Designing a minibinder against a Vibrio DUF3293 protein

How does a helical binder cover a surface that mixes greasy side chains with charges and exposed backbone? This site on a DUF3293 domain-containing protein from Vibrio offers small alanines and a methionine beside a tryptophan, bordered by acidic and basic residues. Burying nonpolar groups is favorable, but polar groups that lose their water need new partners. All structures and effects described here are computed rather than measured.

Target sequence: MVIEQTLWDAYKAIFFFVDKKLSFSQFCVITAWNPNSIRCSVHKNKSANKALENDLLQYRYESILAGSRDKMWTEESYAVVLSRLDSTKLAKKYRQNAIYYVQNDRIYLIPCVDCGRAEIQIGRFSQRVIDLRYGKK

Starting binder, 82 residues: DEEDEDEEEEEEEDERQEMRYYFFMFMFKLKKLIKKNSNSALRKFYKDLRKAFSKFFDGGTSFSEFVKDLFRALLKFLRSNQ

The binder's first helix initially makes most of the contacts. Its Glu13, Asp14 and Gln17 meet target Ser41 and Val42, and its Glu18 and Tyr21 meet target Arg39. Its Arg20, Phe24 and Met27 lie along the target loop bearing Met72 and Trp73, while its Met25, Phe28, Lys29 and Lys32 face the target helix from Thr6 to Ala13. The binder's second helix brings Arg50 and Phe53 to the same loop.

Each mutant carries one or two binder substitutions and is compared with the reference, the best design up to that point.

1. What does Q17H/R50P do to the starting design? Result: The mutant is a far poorer predicted binder, with no reliable placement on the target. In the reference, binder Gln17 rests on target Val42, and binder Arg50 forms a salt bridge and a backbone hydrogen bond with target Asp70 while lying against Met72. Proline can supply neither polar interaction and tends to disrupt helices, making it a plausible cause, though His17 may contribute.

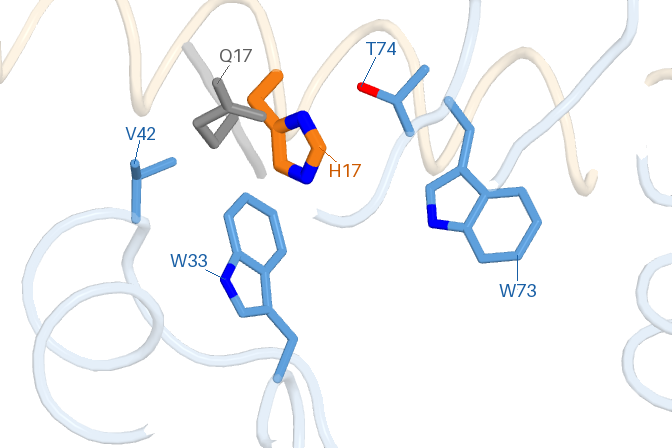
Q17H near target Trp33, Val42, Trp73 and Thr74, with the old side chain in gray, the new one in orange and target residues in blue. In every panel, a dashed line is a polar contact in that particular model; the description keeps to bonds found in a majority of the models.

2. How does Q17M/F24A, a pair in the first helix, compare? Result: It comes out far behind in the prediction. Met17 touches target Val42 just as glutamine does. The ring of binder Phe24 spans target Ala10, Ser68, Met72 and Trp73, whereas alanine reaches only the last two. Binder Arg20 also loses target Trp73, and binder Met25 loses target Thr6. Removing the ring probably leaves a gap, although the substitutions are not tested separately.

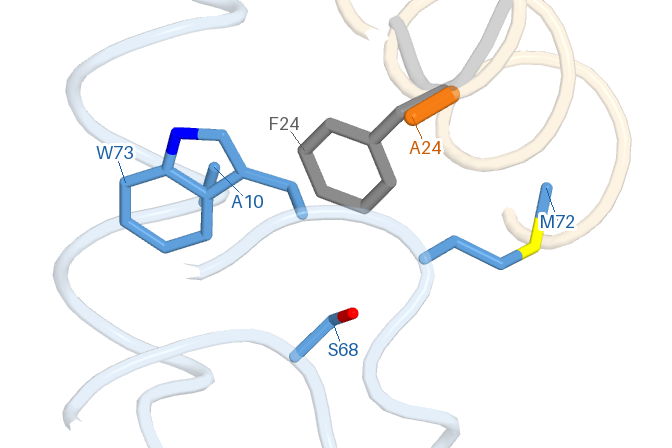
F24A with target Ala10, Ser68, Met72 and Trp73.

3. What follows from D6T/K32Q, which removes two opposite charges? Result: The pair is expected to help, and the mutant becomes the reference. Binder position 6 has no consistent target contact as either residue. At position 32, lysine's salt bridge to target Asp9 gives way to a hydrogen bond from glutamine. A neutral partner appears acceptable to this carboxylate, but the contacts do not reveal which substitution brings the gain.

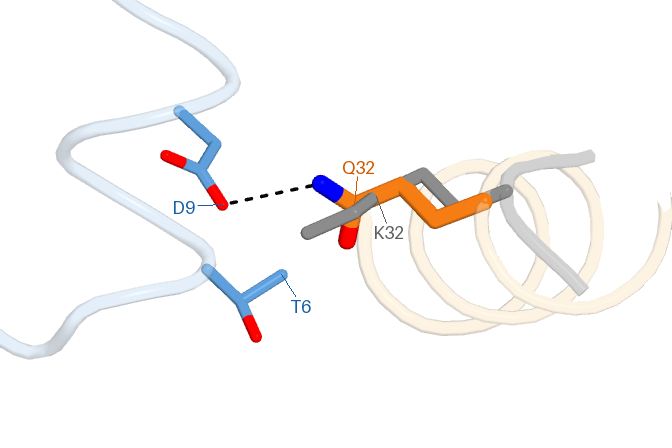
K32Q with target Thr6 and Asp9.

4. What is the effect of E18R/R50W? Result: This mutant is predicted to bind much more weakly, and its position on the target is uncertain. Binder Glu18 only grazes target Arg39, but an arginine there would put like charges close together. Tryptophan at binder position 50 cannot form the salt bridge to target Asp70. Either change could account for the loss.

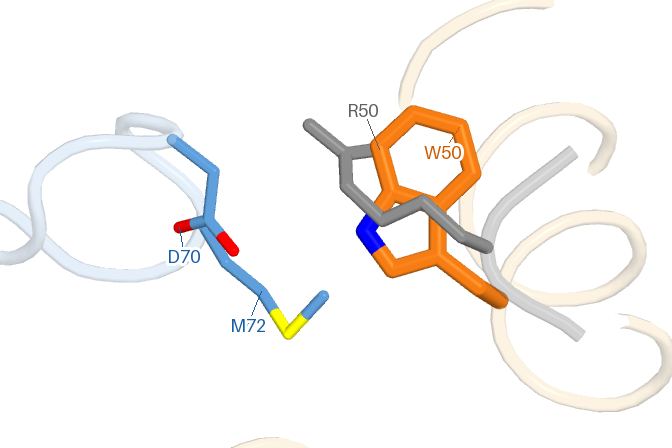
R50W with target Asp70 and Met72.

5. Does Y21F, the removal of one hydroxyl, change anything? Result: Predicted binding stays about level, so the reference is kept. Either ring at binder position 21 sits against target Trp73, and binder Phe24 picks up a contact with target Ala10. The hydroxyl seems to add little to what the ring provides.

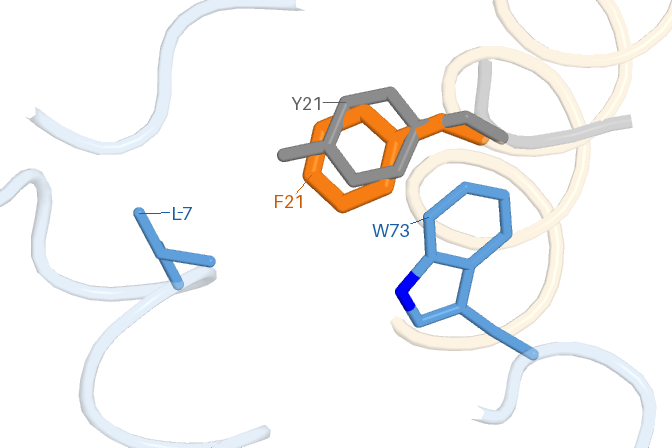
Y21F with target Leu7 and Trp73.

6. How does F28I, one hydrophobic residue for another, fare? Result: It is expected to hurt badly. Binder Phe28 covers target Asp9, Ala10 and Ala13, while isoleucine loses all three and touches Thr6. The small alanines probably leave room for a broad, flat ring that a shorter, branched side chain cannot fill.

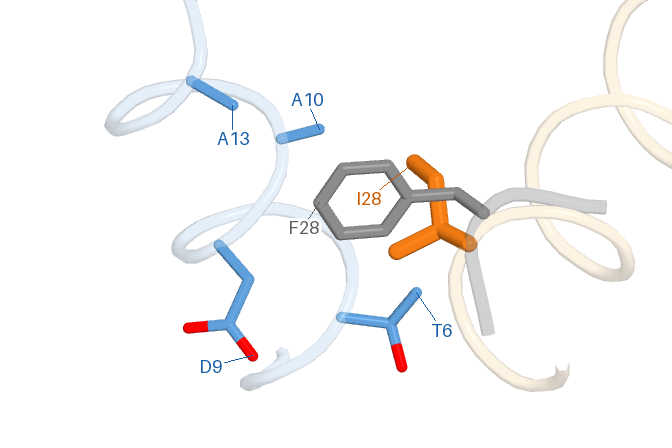
F28I with target Thr6, Asp9, Ala10 and Ala13.

7. What happens when D14E lengthens an acidic side chain? Result: The mutant comes out ahead in the prediction and is the new reference. Binder Asp14 touches target Ser41 and hydrogen-bonds to the Val42 backbone. Glutamate gives up that bond, but lies against Cys40 and Ser41 and forms a salt bridge with Lys44. Binder Glu10 also gains a hydrogen bond to target Ser41 and packing against Ser41 and Lys44. The extra methylene likely brings the carboxylate within reach of the lysine.

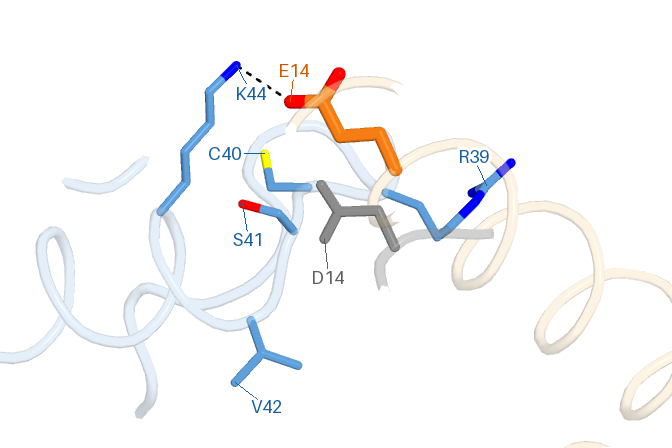
D14E with target Arg39, Cys40, Ser41, Val42 and Lys44.

8. What does Y21D do in the first helix? Result: Much weaker binding is predicted, and the model finds no convincing arrangement of the complex. In this reference, binder Tyr21 lies against target Arg39 and Trp73. Aspartate might seem a match for the arginine, but it is short and costly to strip of water. Since phenylalanine is tolerated here, the missing ring is a likely explanation.

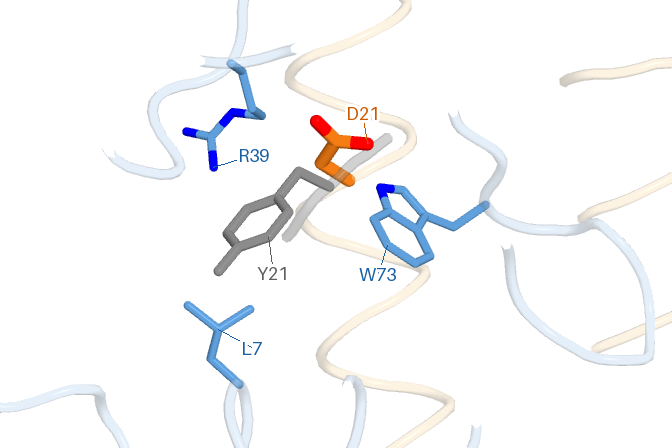
Y21D with target Leu7, Arg39 and Trp73.

9. How does D58N, an acid-to-amide change in the second helix, compare? Result: The mutant falls far behind in the prediction. Neither residue at binder position 58 keeps a contact with the target, yet binder Arg50 loses its hydrogen bond to the target Asp70 backbone and its contact with Met72. The effect may be indirect, and the contacts do not explain how it arises.

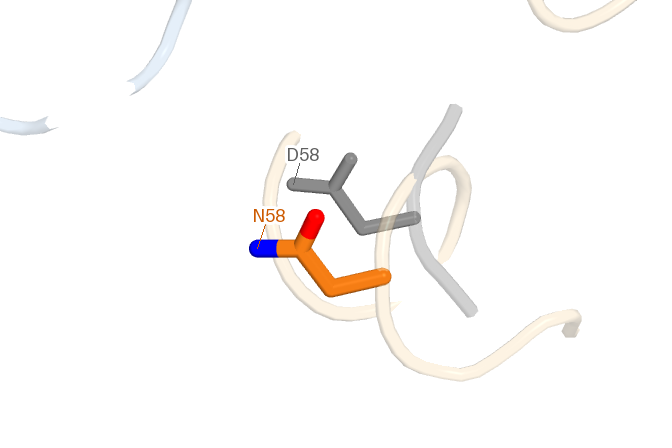
D58N, with no target residue close enough to be drawn.

10. What comes of K29Q/R50L, which removes two positive charges? Result: It is a much poorer predicted binder, lacking a dependable docked structure. Binder Lys29 rests on target Thr6 in the reference. Leucine at binder position 50 could in principle suit target Met72, but offers nothing to Asp70. Losing arginine's polar bonds fits the earlier mutants at this position, though Gln29 may share responsibility.

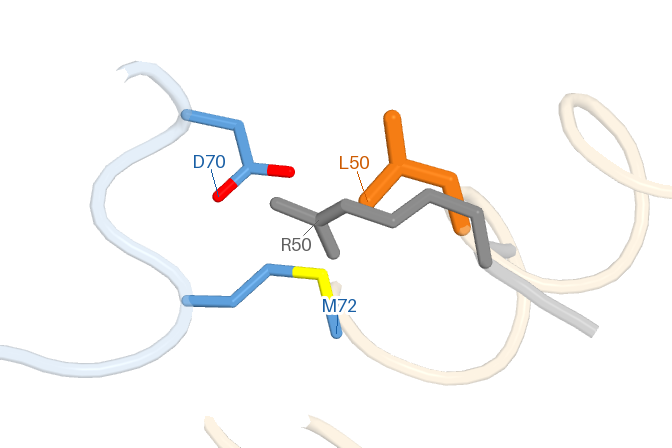
R50L with target Asp70 and Met72.

11. What does S54R, an added arginine in the second helix, do? Result: The substitution is expected to hurt greatly. Binder Ser54 has no lasting target contact, whereas arginine hydrogen-bonds to the target Asp70 backbone. Elsewhere, binder Gln17 gains contact with target Val42, but binder Glu10 loses its hold on target Ser41 and Lys44. The larger side chain may shift the whole binder, so that a local gain costs contacts farther away.

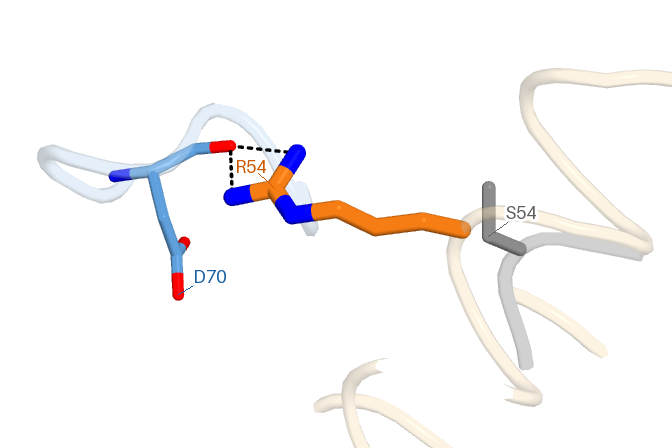
S54R with target Asp70.

12. Does Y22F, another hydroxyl removal, matter? Result: The prediction is essentially unchanged, and the reference stands. Binder Tyr22 hydrogen-bonds to target Arg39, while phenylalanine makes no regular contact. That bond seems to be worth little, perhaps because water can replace it.

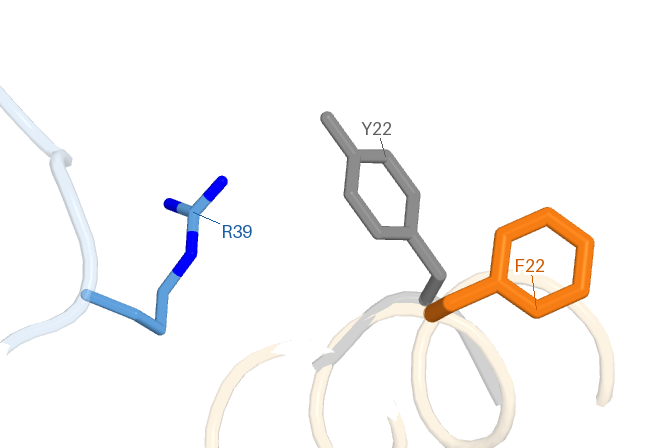
Y22F with target Arg39.

13. How does R20Y/F28V fare? Result: It comes out far behind, with no trustworthy predicted complex. Binder Arg20 hydrogen-bonds to the backbone of target Lys71 and Met72 and lies against Trp73, and tyrosine lacks its array of donors. Valine at binder position 28 is branched like isoleucine and smaller still, so it probably covers target Ala10 and Ala13 poorly. Both substitutions may contribute.

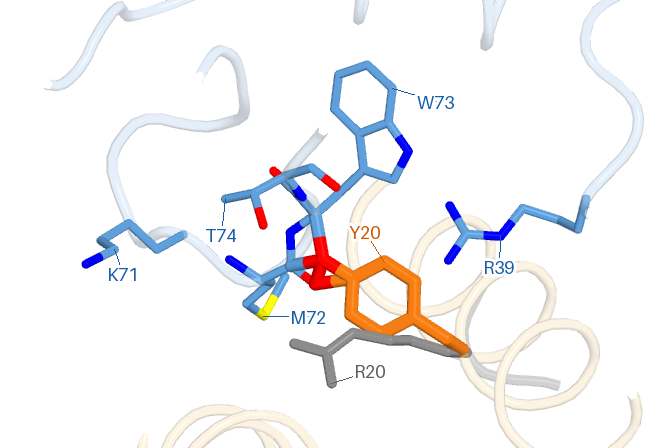
R20Y with target Arg39, Lys71, Met72, Trp73 and Thr74.

14. What happens when two conservative changes are combined in E13D/Y21F? Result: The mutant is predicted to bind more tightly and takes over as the reference. Binder Asp13 keeps glutamate's contact with target Ser41 and adds a hydrogen bond to the Val42 backbone. Binder Phe21 retains target Arg39 and Trp73 and adds Leu7. Binder Glu10 trades target Ser41 for His43. Y21F alone makes little difference in an earlier reference, which hints that the shorter acid matters, but E13D is never tested alone.

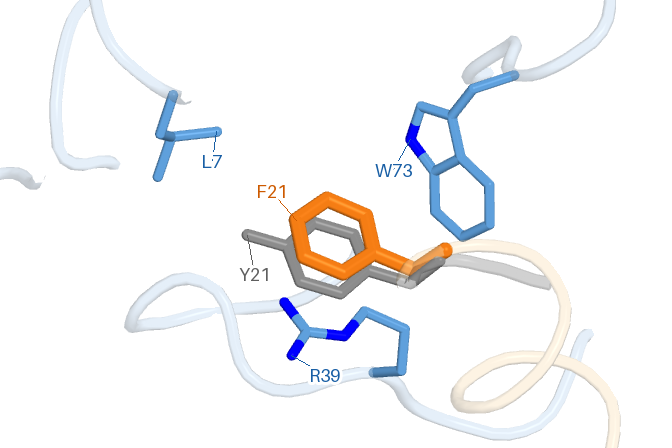
Y21F with target Leu7, Arg39 and Trp73.

15. What is the effect of shortening an acid with E10D? Result: It is expected neither to help nor to hurt appreciably, and is not retained. Binder Glu10 touches target His43 and Lys44. Aspartate keeps Lys44 and exchanges His43 for packing and a hydrogen bond at Ser41. The two arrangements appear about equally good.

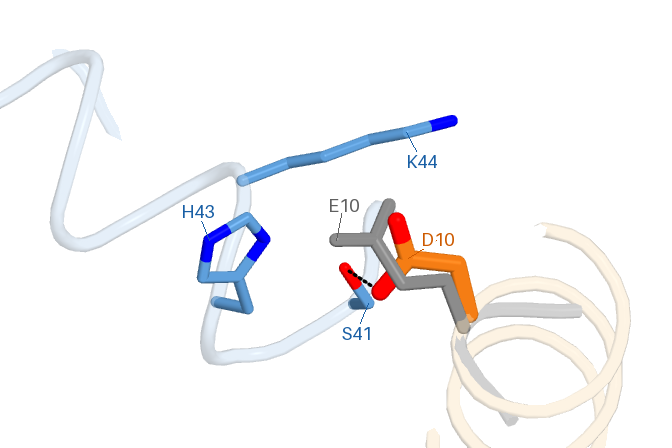
E10D with target Ser41, His43 and Lys44.

16. How does F23I/R50Y compare? Result: The mutant is a poorer predicted binder. Binder position 23 has no stable target contact before or after, and Tyr50 keeps none of arginine's contacts with target Asp70 and Met72. Binder Arg20 loses its bond to the target Lys71 backbone and its contact with Trp73, and binder Phe57 replaces Phe53 against target Met72. The grip on this loop seems to loosen without Arg50, although Ile23 could act indirectly.

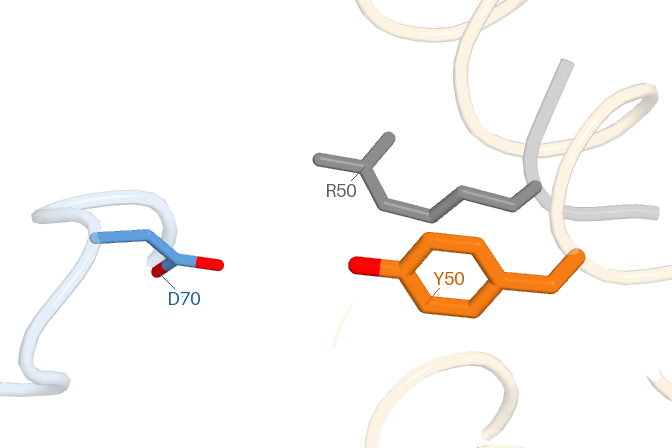
R50Y with target Asp70, the old binder laid onto the new pose.

17. What does E10D/S64E do? Result: It finishes about even with the reference in the prediction, and neither substitution is adopted. Binder Asp10 hydrogen-bonds to target Ser41 and His43 and touches Lys44, where glutamate only rests on His43 and Lys44. Binder position 64, in the third helix, makes no sustained target contact as either residue. Extra hydrogen bonds at position 10 again bring no evident gain.

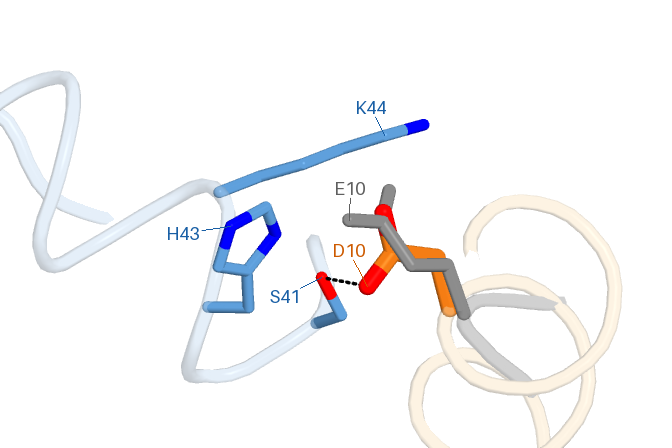
E10D with target Ser41, His43 and Lys44.

18. What follows from placing two leucines with R20L/M27L? Result: Predicted binding is weaker, so the reference stays. Binder Leu27 meets target Met72 as methionine does. Binder Leu20 still touches target Trp73, but cannot make arginine's hydrogen bonds to the Lys71 and Met72 backbone. Binder Arg50 also loses its bond to the target Asp70 backbone. The missing polar interactions are the likelier cause, though Leu27 cannot be ruled out.

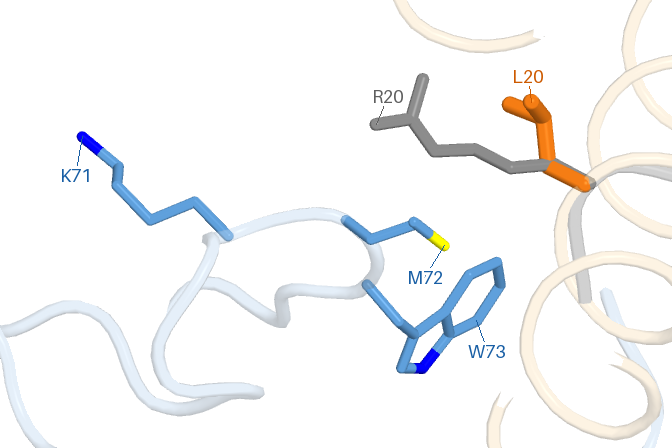
R20L with target Lys71, Met72 and Trp73.

The best design is mutant 14, which carries D6T/E13D/D14E/Y21F/K32Q and is a far better predicted binder than the start. Its complex is modelled with confidence.

Final sequence: DEEDETEEEEEEDEERQEMRFYFFMFMFKLKQLIKKNSNSALRKFYKDLRKAFSKFFDGGTSFSEFVKDLFRALLKFLRSNQ

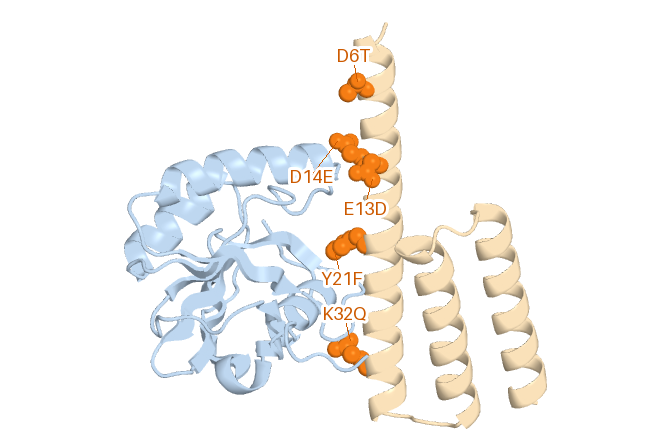
The final complex, with the target in pale blue, the binder in pale orange and side chains that differ from the start as orange spheres.

What does this target want from a binder? The predictions favor an aromatic core: binder Phe21 against target Leu7, Arg39 and Trp73, binder Phe24 between target Ala10 and the Met72 loop, and binder Phe28 over target Ala10 and Ala13. Tyrosine also serves at position 21. Binder Met25, Met27 and Phe53 extend this nonpolar surface.

Around the core, the predictions favor polar side chains of suitable reach. Binder Arg20 and Arg50 bond to the target backbone from Asp70 to Met72, and Arg50 also pairs with the Asp70 carboxylate. Every mutant replacing either arginine falls behind, though each carries a second substitution. Acids suit the target stretch from Arg39 to Lys44, with binder Glu14 reaching Lys44, binder Asp13 meeting the Val42 backbone and binder Glu18 pairing with Arg39. Either acid serves at binder position 10, and neutral Gln32 is an adequate partner for target Asp9.

The predictions disfavor smaller, branched or charged replacements for the core rings, an arginine at binder position 54, and asparagine in place of binder Asp58, even though that residue does not touch the target.